# Designing a minibinder against a Chloroflexota DUF2089 domain-containing protein

This site on a DUF2089 domain-containing protein from Chloroflexota posed a mixed chemical problem. Its helices carried leucines and valines among several arginines, so a binder had to cover greasy surface while accommodating positive charge close by.

Target sequence: MHTIGGQCPVCGQRMVLERLHCLHCGTVLEGSFALSPLFALNADQLRFVELLVKHQGNIQRVAEELGVSYRTARTRMDEIATALGFELPGEPRPSPERRREVLDALQAGQISVAEALRILRGEAS

Starting 72-residue minibinder: SNMPYMALEIADYALEYAEETGDYELGVRVAENGLRIFEMYYESVSEELKREYERLRERFERAKRIYERMRQ

Structure prediction before any mutation:
Amino acid sequence: MHTIGGQCPVCGQRMVLERLHCLHCGTVLEGSFALSPLFALNADQLRFVELLVKHQGNIQRVAEELGVSYRTARTRMDEIATALGFELPGEPRPSPERRREVLDALQAGQISVAEALRILRGEAS
Amino acid sequence: SNMPYMALEIADYALEYAEETGDYELGVRVAENGLRIFEMYYESVSEELKREYERLRERFERAKRIYERMRQ
């Protein structure tokens, strides 16, 4: 049995749910049903959300499980939030001057890669 | 270790910085170092991370050409 999202696999537009079958009692519901906003996500996006819950919001662990960089996982999370209609509070983004300072310091060996990344990601030190 | 992930992420931030500010000298230099470190781990990482690297390598080459043009 394959997982399916709410997007049509042919044209990408939103699908509707018209029929449900209870595996316990055999009841069949037919109609036109409202779907959670999560059903607007494609199958890959739904999997990402499931992993985010599995890892209790730890994006680094989600990235590791998917075999992608932290930044790619972060971007996917932001795209999902946008697709769901959420307005996310932005993490403070380092100023261009601050980013220059961090990159210079990294090149000079004055800070570690891990420390540079914490700053560039907008995390508090 | 997470070194190949971190190296690629640093390169990504360095290229973004160059693209947004026009400071290709610093951005290209840092990105090049990150990609070089990643390449040491290329055979040990996931195929998905290799594809991220390849896309980033292309972006880096474009940035490097821009930097070289700016120096002329």

All structures and binding outcomes here were computed, and none was checked by experiment. Each trial applied a pair of binder substitutions to the best design so far, and only improvements were carried forward.

## Trial 1: p.Glu9Arg and p.Leu49His

Following p.Glu9Arg and p.Leu49His, predicted binding was worse than for the starting design. Glu9, in the binder's first helix, had formed a salt bridge with target Arg121 and rested against Tyr70, Arg71 and Leu117. Arginine kept only Leu117. In the third helix, His49 lost leucine's hold on the target's Gly67–Ser69 loop, and the binder shifted. Charge repulsion was a plausible cause, though either substitution could have contributed.

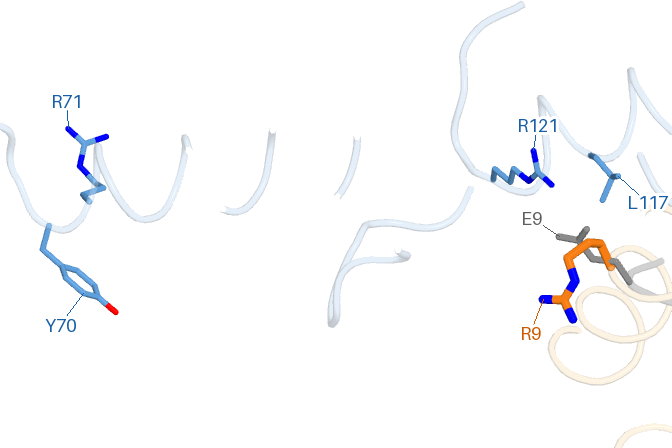
Binder p.Glu9Arg with target Tyr70, Arg71, Leu117 and Arg121, showing the old side chain in gray, the new in orange and target residues in blue. Here and below, any dashes link polar atoms that lie close in one sampled model; the text follows the consensus of the predictions, so the two can differ.

## Trial 2: p.Tyr13Met and p.Leu26Met

With p.Tyr13Met and p.Leu26Met present, the modelled grip held about steady. In the first helix, Met13 retained target Leu120 and Arg121 but gave up Arg71 and Leu117, suggesting that the ring was dispensable. In the second, Met26 covered target Arg100, Leu103 and Asp104, just as leucine had.

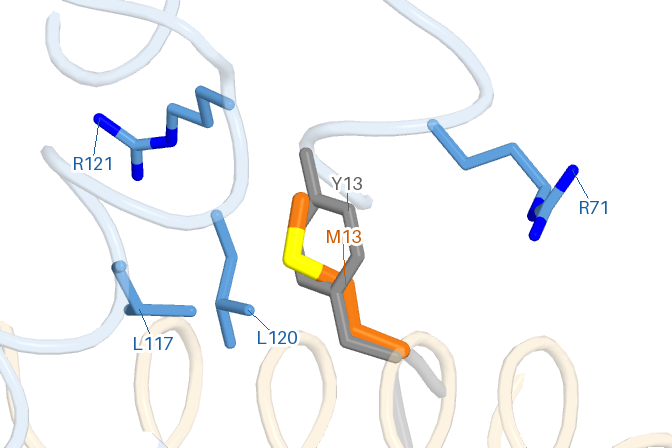
Binder p.Tyr13Met with target Arg71, Leu117, Leu120 and Arg121.

## Trial 3: p.Ala14Glu and p.Glu52Arg

Evaluating p.Ala14Glu with p.Glu52Arg gave far weaker predicted binding. Binder Ala14 had grazed target Leu103, while binder Glu52 had hydrogen-bonded to target Ser69 and Thr72. The variant could not be placed reliably, so its contacts were unknown. A carboxylate beside a leucine, or added positive charge facing a basic target, might each have been costly.

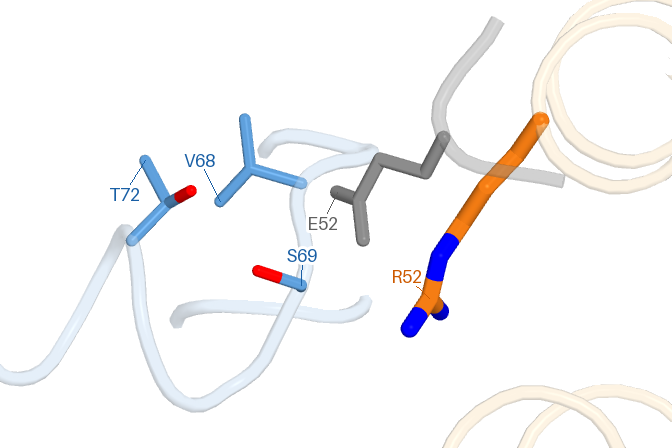
Binder p.Glu52Arg with target Val68, Ser69 and Thr72.

## Trial 4: p.Tyr13Glu and p.Glu20Asp

For p.Tyr13Glu and p.Glu20Asp, the computed consequence was little change in binding. Binder Glu13 kept only target Leu120 from tyrosine's contacts but added a salt bridge to Arg93. The binder's shorter Asp20 lost that same arginine while keeping target Arg99, so the changes may have offset each other.

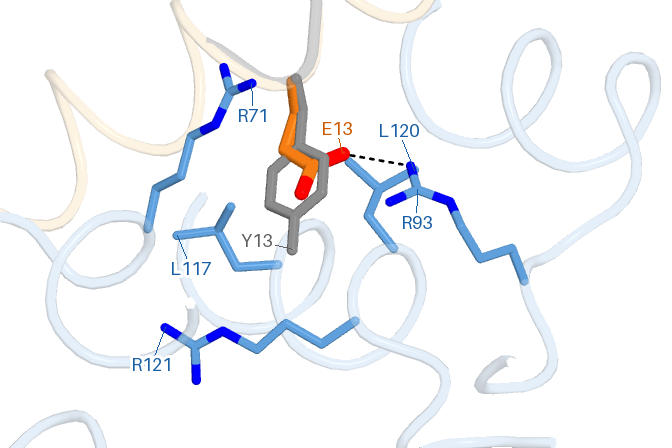
Binder p.Tyr13Glu with target Arg71, Arg93, Leu117, Leu120 and Arg121.

## Trial 5: p.Glu9Gln and p.Glu16Asp

There was reason to expect that p.Glu9Gln and p.Glu16Asp left binding about the same. Binder Gln9 still lay against target Tyr70 and Leu117 without the Arg121 salt bridge. Binder Asp16 kept its bridge to target Arg71 but lost Arg93. Neither lost bridge seemed essential, perhaps because exposed charges were readily satisfied by water.

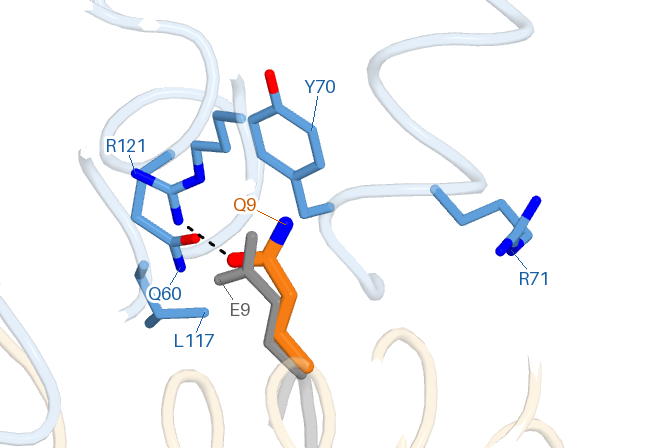
Binder p.Glu9Gln with target Tyr70, Arg71, Leu117 and Arg121.

## Trial 6: p.Tyr17Ile and p.Asp23Trp

With p.Tyr17Ile and p.Asp23Trp in place, the binder was predicted to underperform the best design so far. Its Ile17 kept target Arg99 and Leu103 but lost Arg100, which Trp23 now covered from a binder loop. Beta-branched isoleucine may have fitted poorly, or removing an acid near that arginine may have hurt.

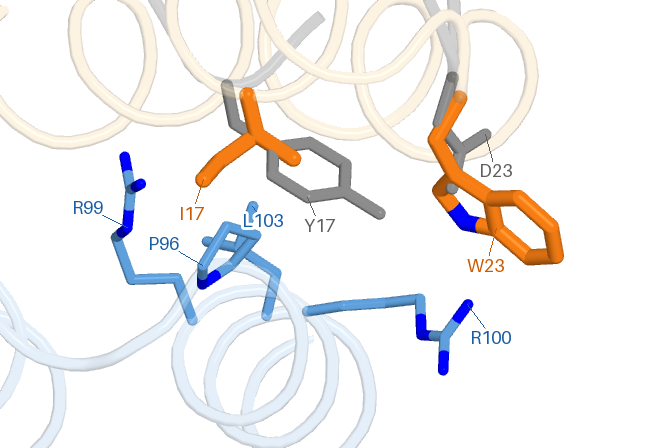
Binder p.Tyr17Ile and p.Asp23Trp with target Pro96, Arg99, Arg100 and Leu103.

## Trial 7: p.Tyr13Asp and p.Leu49Tyr

Following p.Tyr13Asp and p.Leu49Tyr, predicted binding was far worse. Binder Asp13 lost target Leu117 and Arg121, kept Leu120, and formed a salt bridge with Arg71 and a backbone hydrogen bond to Arg99. Binder Tyr49 stayed on the target loop, hydrogen-bonding to the backbone of Val68 instead of Gly67, while binder Tyr5 and Glu52 lost contacts there. The contacts did not explain so large a drop, though aspartate's poor helix propensity or tyrosine's bulk might have contributed.

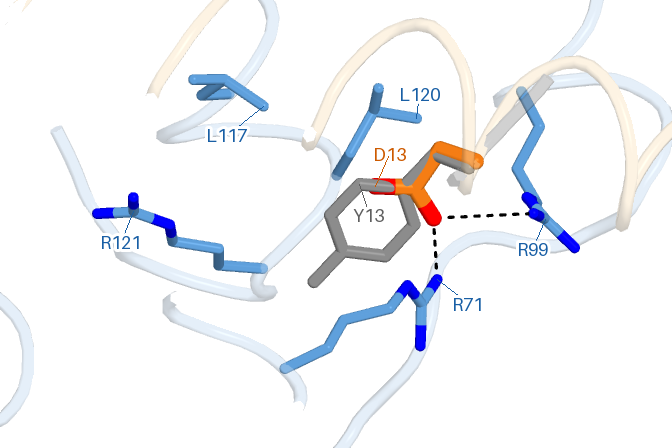
Binder p.Tyr13Asp with target Arg71, Arg99, Leu117, Leu120 and Arg121.

## Trial 8: p.Glu9Thr and p.Tyr17Leu

When p.Glu9Thr and p.Tyr17Leu were present, the computed hold was about unchanged. Binder Thr9 touched only target Leu117, and binder Leu17 traded target Leu103 for Pro96 while keeping Arg99 and Arg100. Apparently position 9 could manage without a charge and position 17 without a ring.

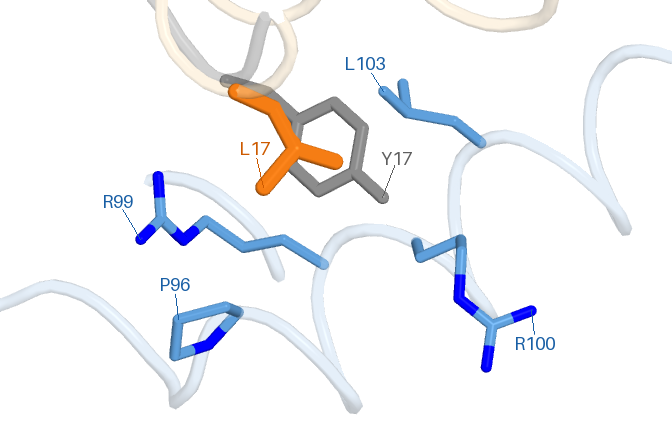
Binder p.Tyr17Leu with target Pro96, Arg99, Arg100 and Leu103.

## Trial 9: p.Met6Phe and p.Leu49Thr

On evaluation, p.Met6Phe with p.Leu49Thr gave about the same predicted affinity. Binder Phe6 stayed on the target's hydrophobic Val113 and Leu117 but lost Ala114. Binder Thr49 gave up leucine's packing yet hydrogen-bonded to the target's Gly67 backbone, suggesting that a small residue could suffice there.

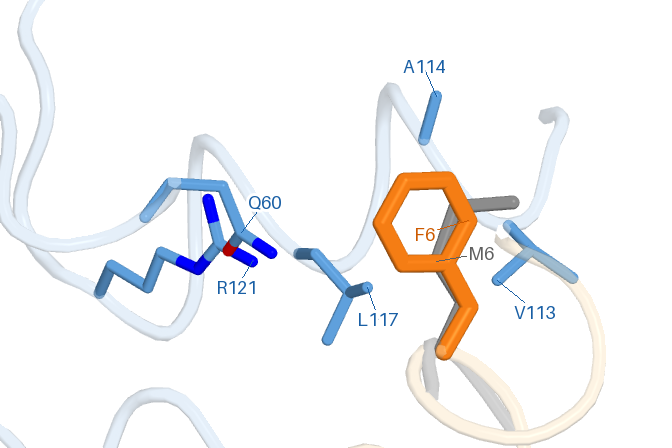
Binder p.Met6Phe with target Val113, Ala114 and Leu117.

## Trial 10: p.Val30Thr and p.Glu52Gln

The predicted consequence of p.Val30Thr and p.Glu52Gln was that binding roughly held. Binder Thr30 kept target Gln107 but lost Leu103. Binder Gln52 merely brushed target Val68, forfeiting the hydrogen bonds to Ser69 and Thr72. Those bonds may have mattered less than their appearance suggested.

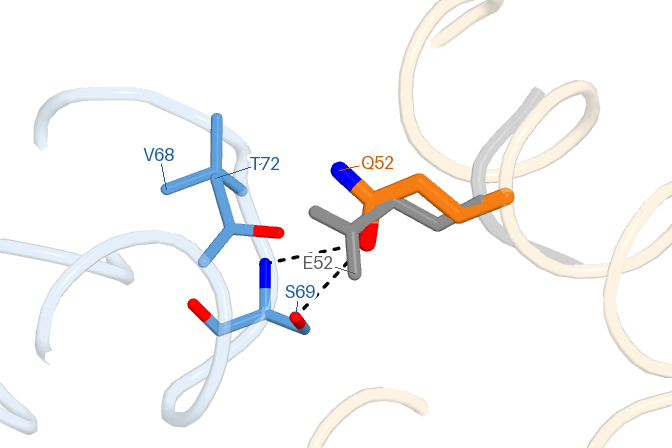
Binder p.Glu52Gln with target Val68, Ser69 and Thr72.

## Trial 11: p.Tyr17Trp and p.Glu48Tyr

The pair p.Tyr17Trp and p.Glu48Tyr was expected to make binding neither clearly stronger nor weaker. Binder Trp17 added target Pro96, and binder Tyr48 turned a marginal position into contacts with target Ala63, Glu64 and the Val68 backbone. Losses elsewhere, including binder Met6 leaving target Val113, may have cancelled the gains.

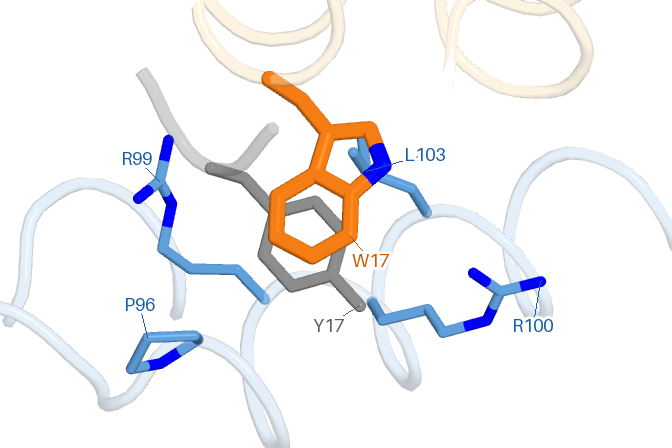
Binder p.Tyr17Trp with target Pro96, Arg99, Arg100 and Leu103.

## Trial 12: p.Ala14Gly and p.Arg29Lys

With p.Ala14Gly and p.Arg29Lys in place, the binder roughly matched the best design so far in predicted binding. Its Gly14 lost a faint contact with target Leu103, and its Lys29 skimmed target Gln107 as arginine had. Neither original side chain had offered much contact to lose.

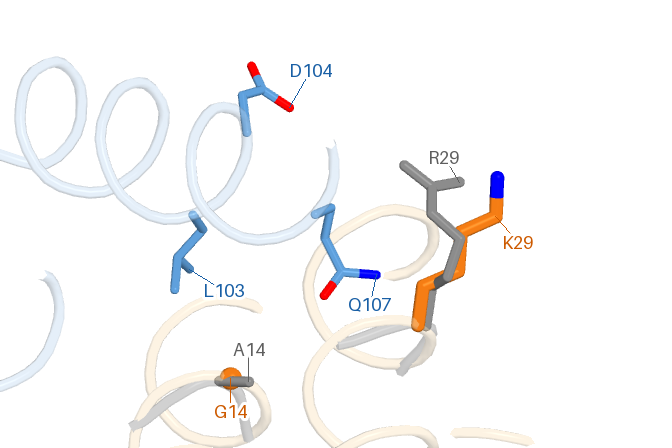
Binder p.Arg29Lys and p.Ala14Gly with target Leu103, Asp104 and Gln107.

## Trial 13: p.Met3Ile and p.Tyr17Phe

Following p.Met3Ile and p.Tyr17Phe, the target was predicted to be bound about as well as before. Binder position 3 made no lasting contact either way. Binder Phe17 preserved the packing against target Arg99, Arg100 and Leu103, implying that tyrosine's hydroxyl added little.

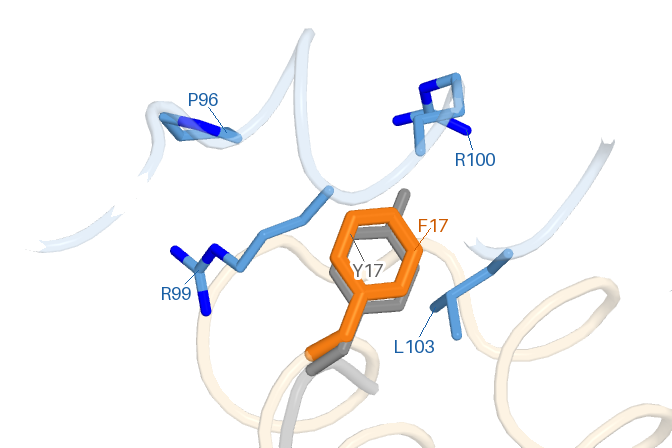
Binder p.Tyr17Phe with target Pro96, Arg99, Arg100 and Leu103.

## Trial 14: p.Asn2Ser and p.Tyr13Leu

Once p.Asn2Ser and p.Tyr13Leu were present, the modelled hold tightened, and both were carried forward. Binder Ser2 hydrogen-bonded to target Glu64, which asparagine had scarcely reached, while binder Leu13 kept only target Leu120. The new bond or a compact, helix-friendly residue at position 13 could have helped. Binder Tyr5 also gained target Glu64, but that had happened in neutral trials too.

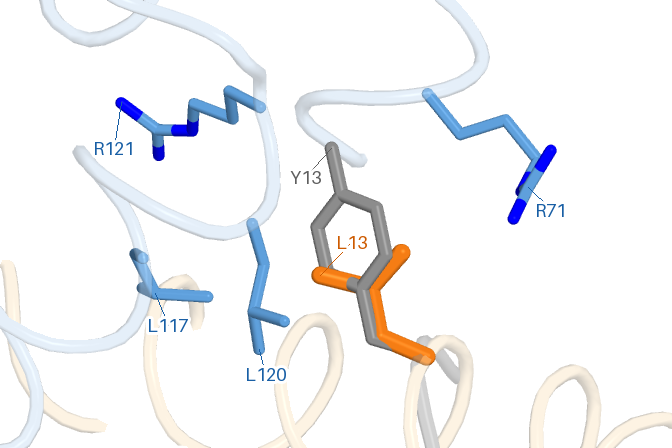
Binder p.Tyr13Leu with target Arg71, Leu117, Leu120 and Arg121.

## Trial 15: p.Tyr5Gly and p.Met6Tyr

Evaluated together, p.Tyr5Gly and p.Met6Tyr gave weaker predicted binding than the updated best design so far. Binder Gly5 lost the ring's contacts with target Glu64 and Val68. Binder Tyr6 kept target Leu117 and exchanged Ala114 for Gln60 and Val113. Lost packing and glycine's flexibility were plausible causes, although the new tyrosine could not be ruled out.

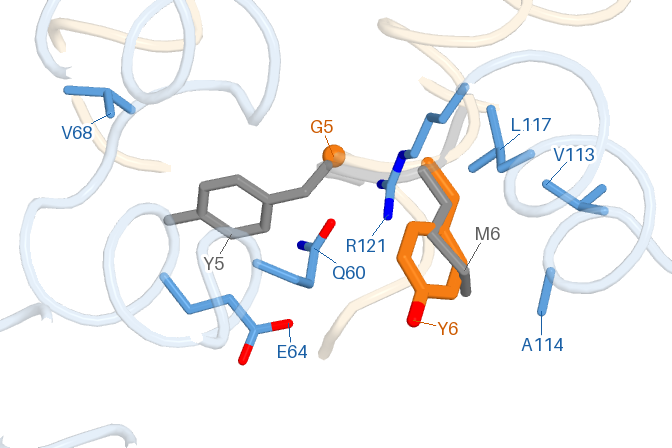
Binder p.Met6Tyr and p.Tyr5Gly with target Gln60, Glu64, Val68, Val113, Ala114 and Leu117.

## Trial 16: p.Met6Leu and p.Leu13Gln

For p.Met6Leu and p.Leu13Gln, the computed consequence was improved binding, and both were kept. Binder Leu6 retained target Leu117 but lost Ala114, and binder Gln13 stayed against target Leu120. Binder Tyr5 gained target Gly67, although binder Arg59 came near the like-charged target Arg71. These contacts did not clearly explain the gain. Glutamine's polar tip may have suited the arginine-rich surroundings.

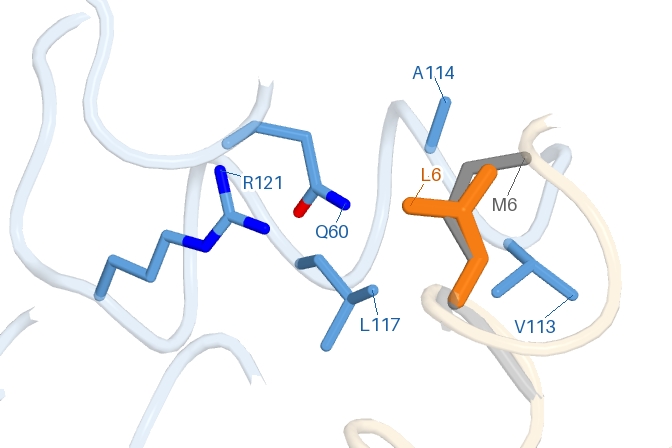
Binder p.Met6Leu with target Val113, Ala114 and Leu117.

## What the predictions favored

The best design overall carried p.Asn2Ser, p.Met6Leu and p.Tyr13Gln. Its interface was confidently modelled, and its predicted binding was far better than at the start.

Final sequence: SSMPYLALEIADQALEYAEETGDYELGVRVAENGLRIFEMYYESVSEELKREYERLRERFERAKRIYERMRQ

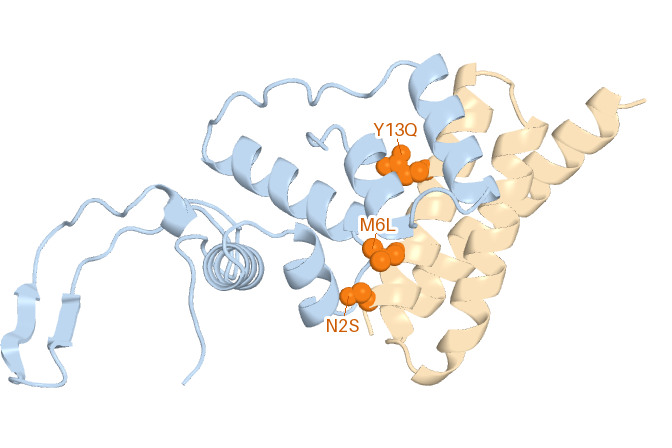
The final complex, with the target pale blue, the binder pale orange and side chains differing from the start as orange spheres.

The predictions favored a hydrophobic strip edged with acids. Binder Leu6, Ile10, Tyr17, Leu26 and Val30 covered target Leu103, Leu106, Val113 and Leu117, while binder Glu9, Asp12, Glu16, Glu20 and Asp23 paired with target arginines. Binder Tyr5, Ser46, Leu49 and Glu52 held the target's Gly67–Ser69 loop.

On the binder, the preferred combinations had a small hydrogen-bonding residue at position 2, a hydrophobic one at 6, and a medium-sized, uncharged one at 13 against target Leu120. Position 9 accepted acidic or neutral polar side chains, 17 accepted aromatics or leucine, and 49 accepted leucine or threonine.

Because substitutions came in pairs, the warnings applied to pairs too. The predictions favored avoiding binder Arg9 with His49, Ile17 with Trp23, Gly5 with Tyr6 and, above all, Glu14 with Arg52 or Asp13 with Tyr49.